# A minibinder for type-4 uracil-DNA glycosylase

The target is type-4 uracil-DNA glycosylase from a Bacillota bacterium, possibly a single domain of it.

Target sequence: MNDRIFFEKWIKWNGLEYSPLKRISSQDGSEAWKDLQNEVSCCRACLYGAERLHTVFGEGATNARLVFVGEGPGREEDESGRPFVGRAGRLLRKILEETGIDPSYIYIANIVKCRPFNNENPREEAVRACLPFLERQLMLLSPRLIVALGKVPGTILSGEKGIRITREHGRVTRHGKFPLLLTFHPSFLIRPNGASFIPAFKEDLLKALDYIC

Starting binder: NELSKEEYELLLLQQGHKINEGQSEGFSKRYEELKKKGISEEKKKKAIDMLEKLSSLSKDTYRLVYNLEFEKAKEKFEEAQKAKEELDNYMKSL

All structures and binding changes here are computational predictions, and none has been measured.

## Round 1: Ile19→Asn

Ile19, in the binder's first helix, rests against target Trp10, Ile11, Asn14 and Leu16. With Ile19→Asn, the target is predicted to find the binder a much looser partner.

The variant cannot be placed on the target with confidence. The patch is largely hydrophobic, and a polar amide would probably give up water there without adequate hydrogen bonds in return. The starting design remains the parent.

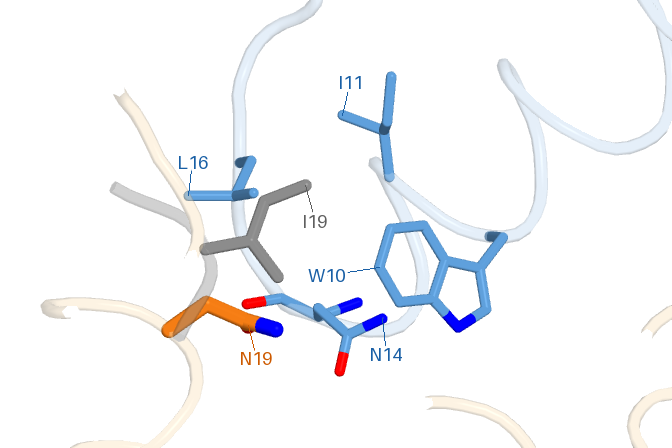
Ile19→Asn beside target Trp10, Ile11, Asn14 and Leu16, with the old side chain gray, the new one orange and target residues blue. Throughout, dashed lines are the polar contacts of just the one model drawn; the text goes by what most predictions agree on, which may be fewer bonds.

## Round 2: Thr61→Tyr

Thr61, in the binder's third helix, touches target Trp10. If Thr61→Tyr is introduced, the predicted verdict for binding is severe impairment.

No reliable binding mode emerges. Aromatic rings can stack on tryptophan, but a space that suits threonine may be too small for tyrosine. The substitution is dropped.

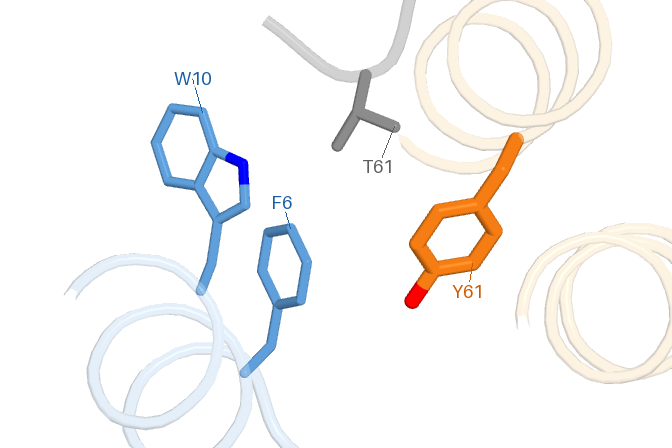
Thr61→Tyr near target Phe6 and Trp10, with the variant overlaid on the parent's pose.

## Round 3: Leu10→Glu

Leu10, in the binder's first helix, lies against target Ile24. The computed verdict on the Leu10→Glu variant is an improved binder.

Glu10 contacts target Arg23 and forms a salt bridge with Lys177, while binder Gln14 takes up contact with Ile24. The design thus appears to gain a favorable charge pair without leaving Ile24 bare. This variant becomes the parent.

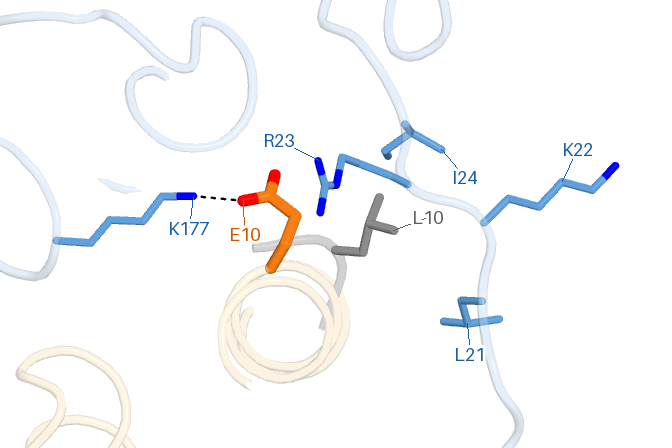
Leu10→Glu among target Leu21, Lys22, Arg23, Ile24 and Lys177.

## Round 4: Gln23→Tyr

Gln23, farther along the binder's first helix, hydrogen-bonds to target Asn14. Engineering in Gln23→Tyr is predicted to give the target a much tighter partner.

Tyr23 settles against a different site, target Arg128 and Ala129, where its ring can cover nonpolar surface. The rest of the helix changes partners too. Binder Ile19 leaves target Trp10, Ile11 and Asn14, and binder Tyr8 meets Met139. At the binder's N-terminus, Glu2 and Leu3 gain backbone hydrogen bonds to target Arg4 and Lys177, respectively.

The benefit probably comes from this reseating of the helix as well as from the ring itself. The new parent carries both Glu10 and Tyr23.

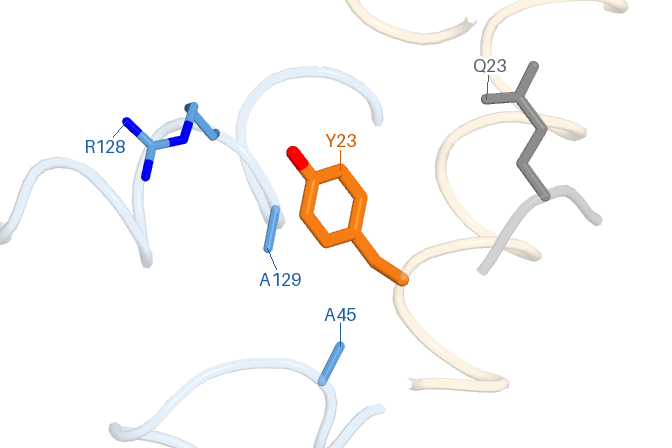
Gln23→Tyr near target Ala45, Arg128 and Ala129, with the earlier binder overlaid on the new pose.

## Round 5: Tyr66→Lys

Tyr66, in the binder's third helix, contacts target Glu135, Met139, His175 and Gly176, and hydrogen-bonds to His175. With Tyr66→Lys, binding is expected to be heavily impaired.

The modelled complex is too uncertain to assign contacts. Lysine could in principle pair with Glu135, but a flexible chain is probably a poor replacement for a broad ring with a well-placed hydroxyl. Tyr66 stays.

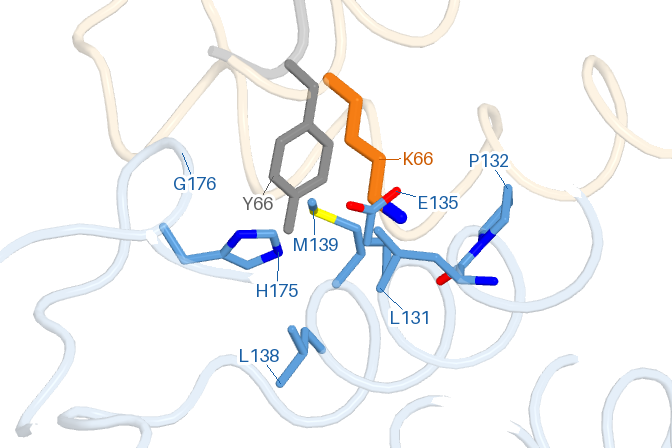
Tyr66→Lys overlaid on the parent's pose, near target Glu135, Met139, His175 and Gly176.

## Round 6: Ser4→Glu

Ser4, in the binder's N-terminal loop, only grazes target Lys177. The Ser4→Glu variant is predicted to be a far poorer binder.

Glu4 finds no lasting partner. Binder Glu9 pairs with Lys177, but the Glu2 and Leu3 backbone bonds and the Tyr8 contact with Met139 disappear. Binder Glu21 also comes close to target Glu39, a like charge. The cost seems to lie in a disturbed first helix and its preceding loop, so the parent is kept.

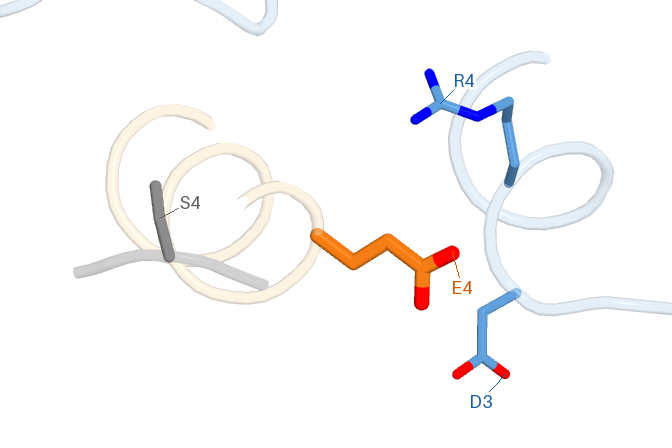
Ser4→Glu near target Asp3 and Arg4, with the parent overlaid on the new pose.

## Round 7: Glu9→Ala

In the parent, Glu9 of the first helix touches target Met139 and Ser142 and hydrogen-bonds to the serine. With Glu9→Ala, the target is expected to find a much looser partner.

The binder shifts, bringing Ala9 against target Phe7. New salt bridges link binder Lys5 to Asp3 and binder Glu10 to Lys177, but both N-terminal backbone bonds are lost. Alanine's methyl group cannot hydrogen-bond to Ser142, an interaction that may help position the helix. Glu9 is retained.

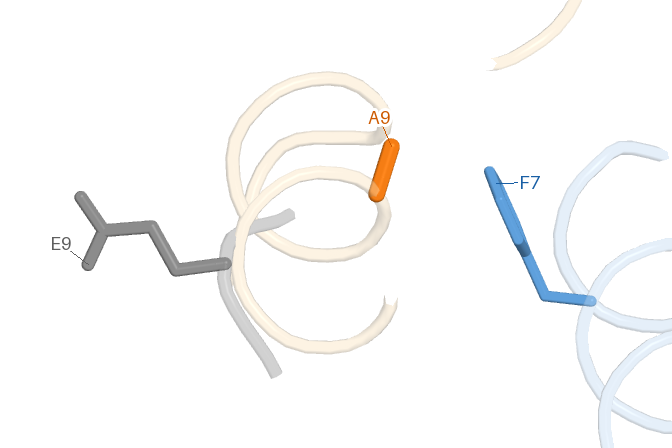
Glu9→Ala beside target Phe7, with the parent overlaid on the new pose.

## Round 8: Glu10→Gln

Binder Glu10 makes only glancing contact with target Arg23 in the current parent. If Glu10→Gln is introduced, the computed verdict for binding is major impairment.

Gln10 touches target Lys22 and Arg23. Binder Ile19 returns to Trp10 and Ile11, while the N-terminal backbone bonds and the Tyr8 contact with Met139 vanish, suggesting a slide toward the earlier arrangement. Glutamine is nearly the same shape as glutamate, so negative charge near this basic stretch probably matters even without a steady salt bridge. Glu10 stays.

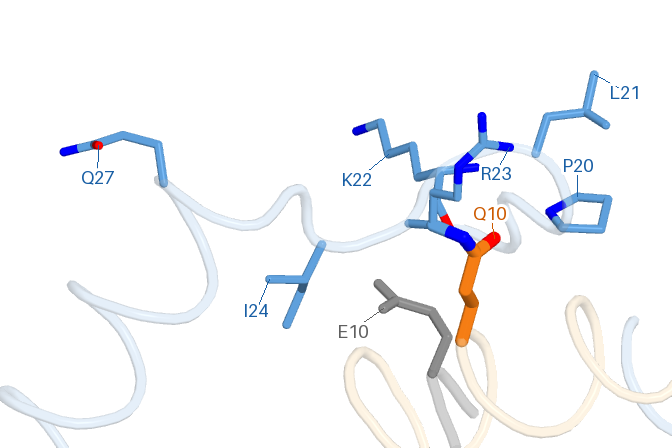
Glu10→Gln near target Leu21, Lys22, Arg23 and Ile24.

## Round 9: Glu7→Leu

Glu7, early in the binder's first helix, forms a salt bridge with target Arg4 and touches Leu21. The prediction for the Glu7→Leu variant is a strongly impaired binder.

Leu7 lies against target Arg4 and Phe7, and binder Ser4 gains a hydrogen bond to Asp3. However, the Arg4 salt bridge is gone, and so are both N-terminal backbone bonds. Hydrophobic contact apparently cannot replace the charge pair, and the substitution is set aside.

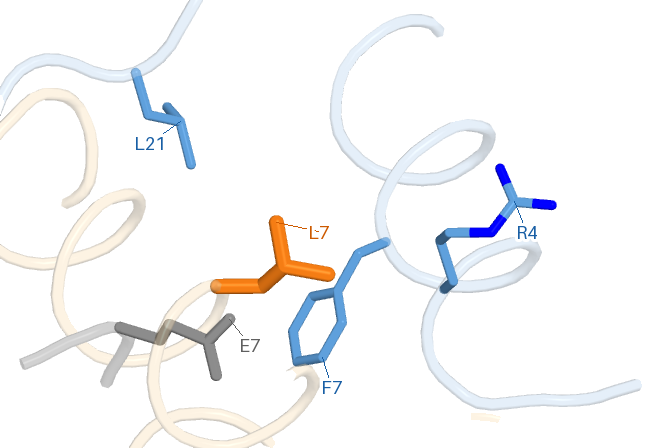
Glu7→Leu beside target Arg4, Phe7 and Leu21.

## Round 10: Leu68→Ala

Leu68, in the loop between the binder's third and fourth helices, leans on target Lys177. Engineering in Leu68→Ala is predicted to leave the target with a far looser partner.

Ala68 keeps no steady contact. Binder Leu3 loses its bond to Lys177, which now pairs with binder Glu9, and Tyr8 leaves Met139 and Gly176. Leucine may brace the lysine's long hydrocarbon stem in a way that alanine is too short to do. Leu68 is kept.

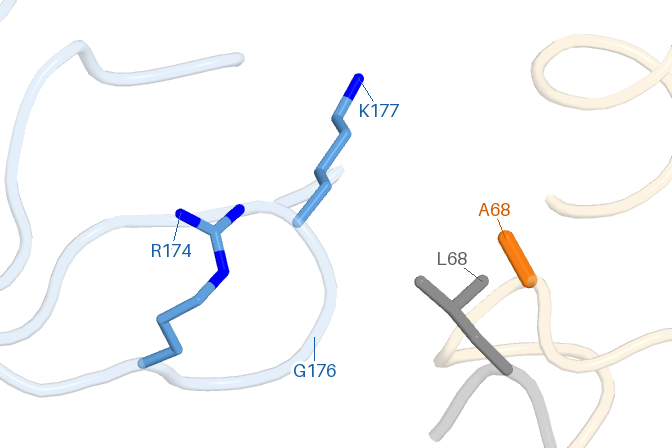
Leu68→Ala near target Arg174, Gly176 and Lys177.

## Round 11: Asn20→Pro

Asn20, in the binder's first helix, hydrogen-bonds to target Arg136 and the backbone of Ala129, and touches Pro132 and Phe133. With Asn20→Pro, the expected verdict for binding is severe impairment.

No dependable pose is found. Proline lacks both the side-chain amide and the backbone NH that a helix needs, so it probably removes these bonds and distorts the helix together. The parent is unchanged.

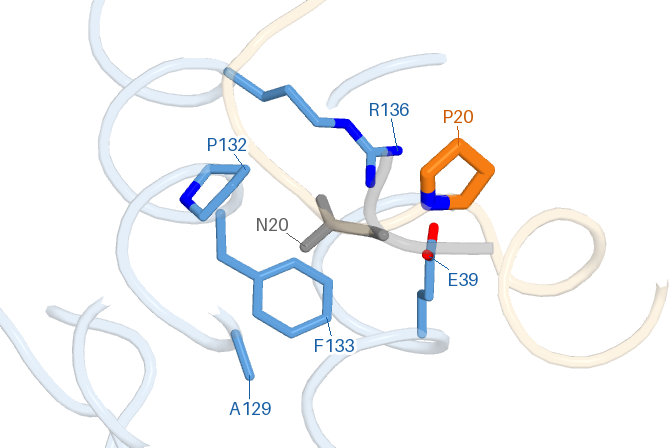
Asn20→Pro overlaid on the parent's pose, near target Ala129, Pro132, Phe133 and Arg136.

## Round 12: Lys5→Trp

Lys5, at the start of the binder's first helix, brushes target Ser142, Pro143, Lys177 and Phe178. The Lys5→Trp variant is computed to be a much weaker binder.

Trp5 lies against Lys177, but binder Leu3 loses its backbone bond to that residue and Tyr8 parts from Met139 and Gly176. The bulky ring may displace these neighbors at a cost greater than its own contribution. Lys5 remains.

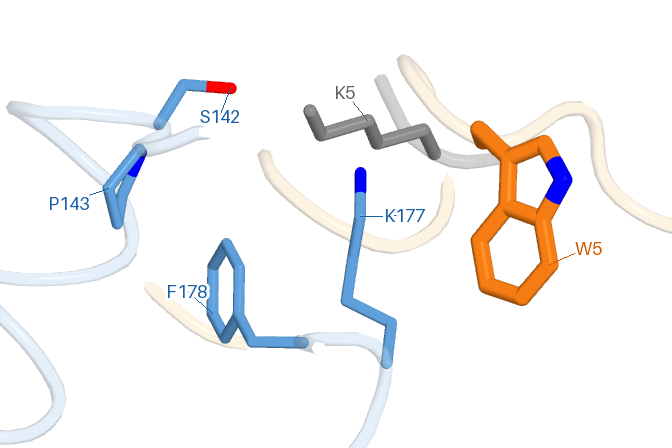
Lys5→Trp beside target Ser142, Pro143, Lys177 and Phe178.

## Round 13: Tyr66→Leu

Binder Tyr66 spans target Glu135, Met139, His175 and Gly176, with its hydrogen bond to His175. With Tyr66→Leu, the target is predicted to find a far looser partner.

As with lysine, the binder has no well-defined placement. Since neither a charged nor a hydrophobic replacement serves, the site probably needs tyrosine's flat shape, its hydroxyl or both. The parent keeps Tyr66.

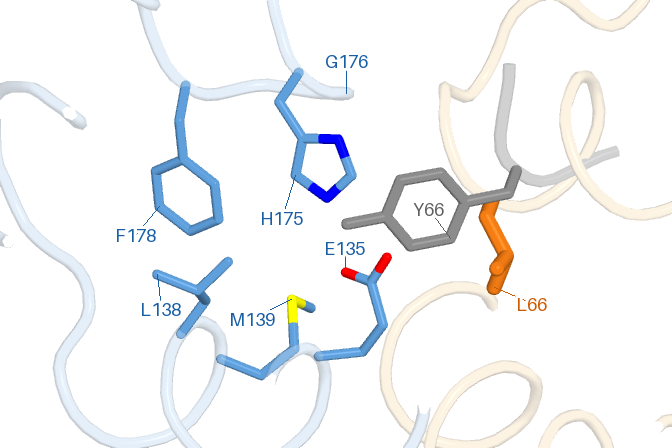
Tyr66→Leu overlaid on the parent's pose, near target Glu135, Met139, His175 and Gly176.

## Round 14: Glu10→Lys

Binder Glu10 sits at the edge of contact with target Arg23. If Glu10→Lys is introduced, modelled binding is greatly impaired.

The pose moves and Lys10 touches target Ile24. The N-terminal backbone bonds break, along with the salt bridge from binder Glu7 to Arg4. Repulsion from target Lys22 and Arg23 is a plausible cause. A preference for negative charge would also explain why glutamate outperforms leucine and glutamine here, and Glu10 is retained.

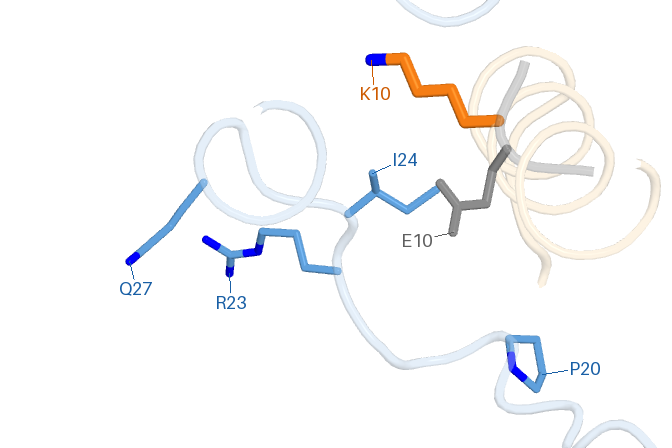
Glu10→Lys near target Pro20, Arg23, Ile24 and Gln27.

## Round 15: Lys74→Ile

Lys74, in the binder's fourth helix, touches target Met1, Asp3 and Phe6, forming a salt bridge with Asp3 and a hydrogen bond to the Met1 backbone. The predicted verdict on the Lys74→Ile variant is a badly impaired binder.

Ile74 keeps the contacts with Met1 and Phe6 but neither polar interaction. The binder's N-terminal backbone bonds and the Tyr8 contact with Met139 also go. Lysine seems to suit the site because it offers both a nonpolar stem and a charged tip, and it stays.

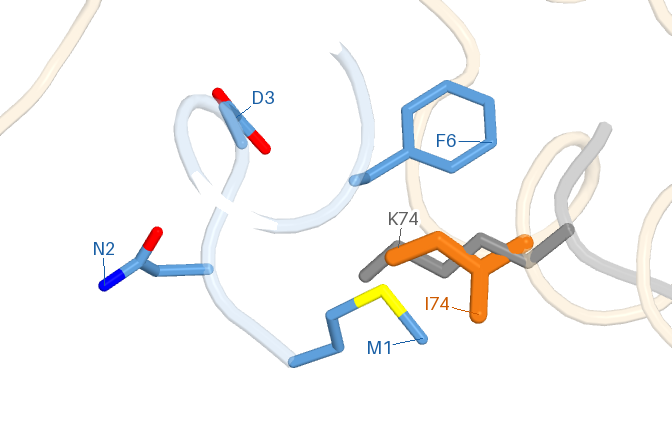
Lys74→Ile beside target Met1, Asn2, Asp3 and Phe6.

## Round 16: Lys84→His

Lys84, later in the binder's fourth helix, rests on target Trp13. Engineering in Lys84→His is expected to make the binder a much looser partner.

His84 keeps the Trp13 contact and adds a hydrogen bond to it, so the local contacts do not explain the result. Elsewhere, binder Ile19 returns to Trp10 and Asn14, and the N-terminal backbone bonds and the Tyr8 contact with Met139 are lost. The substitution is not carried forward.

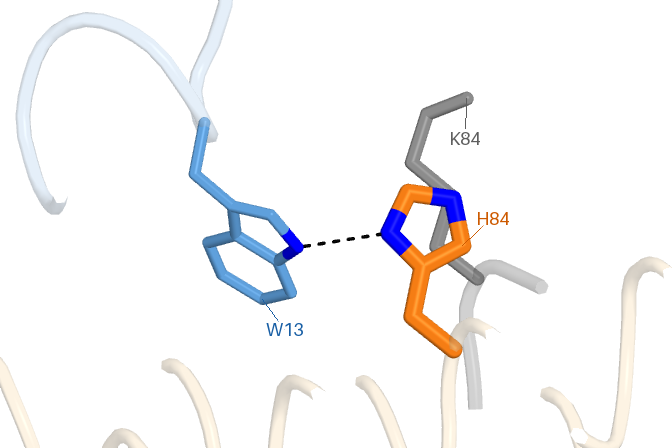
Lys84→His beside target Trp13.

## The resulting design

The best design is the round 4 variant, carrying Leu10→Glu and Gln23→Tyr. Its interface is modelled with confidence, and it is predicted to bind far better than the starting binder.

Final binder: NELSKEEYEELLLQQGHKINEGYSEGFSKRYEELKKKGISEEKKKKAIDMLEKLSSLSKDTYRLVYNLEFEKAKEKFEEAQKAKEELDNYMKSL

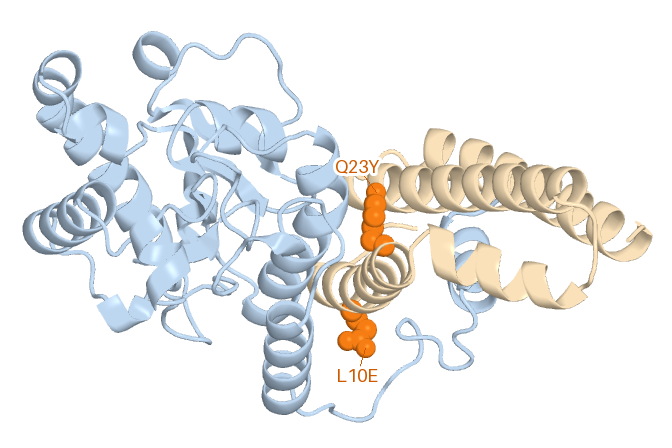
The whole final complex, with the target pale blue, the binder pale orange and the side chains that differ from the start as orange spheres.

## What this target wants from a binder

Along the binder's first helix, the predictions favor Tyr23 against target Arg128 and Ala129, and hydrogen-bonding side chains at Asn20 and Glu9 for Arg136 and Ser142. They favor acids at position 7, paired with Arg4, and at position 10, near Arg23. This helix and its preceding loop appear easily unseated: every later variant with a defined pose loses the Leu3 backbone bond to Lys177.

In the rest of the binder, they favor Tyr66 between target Met139 and His175, a full-sized hydrophobic residue at 68 against Lys177, and Lys74 paired with Asp3. The target's exposed Phe6, Phe7, Trp10 and Trp13 are covered by residues including binder Val65, Phe70 and Phe77, though these three are untested here.

The predictions argue against added bulk at binder positions 5 and 61, proline at 20, and trading charge pairs for hydrophobic contact at 7 and 74. They also disfavor glutamate at 4, histidine at 84 and, in the starting arrangement, asparagine at 19. A new local contact appears worthwhile only if the rest of the interface stays well seated.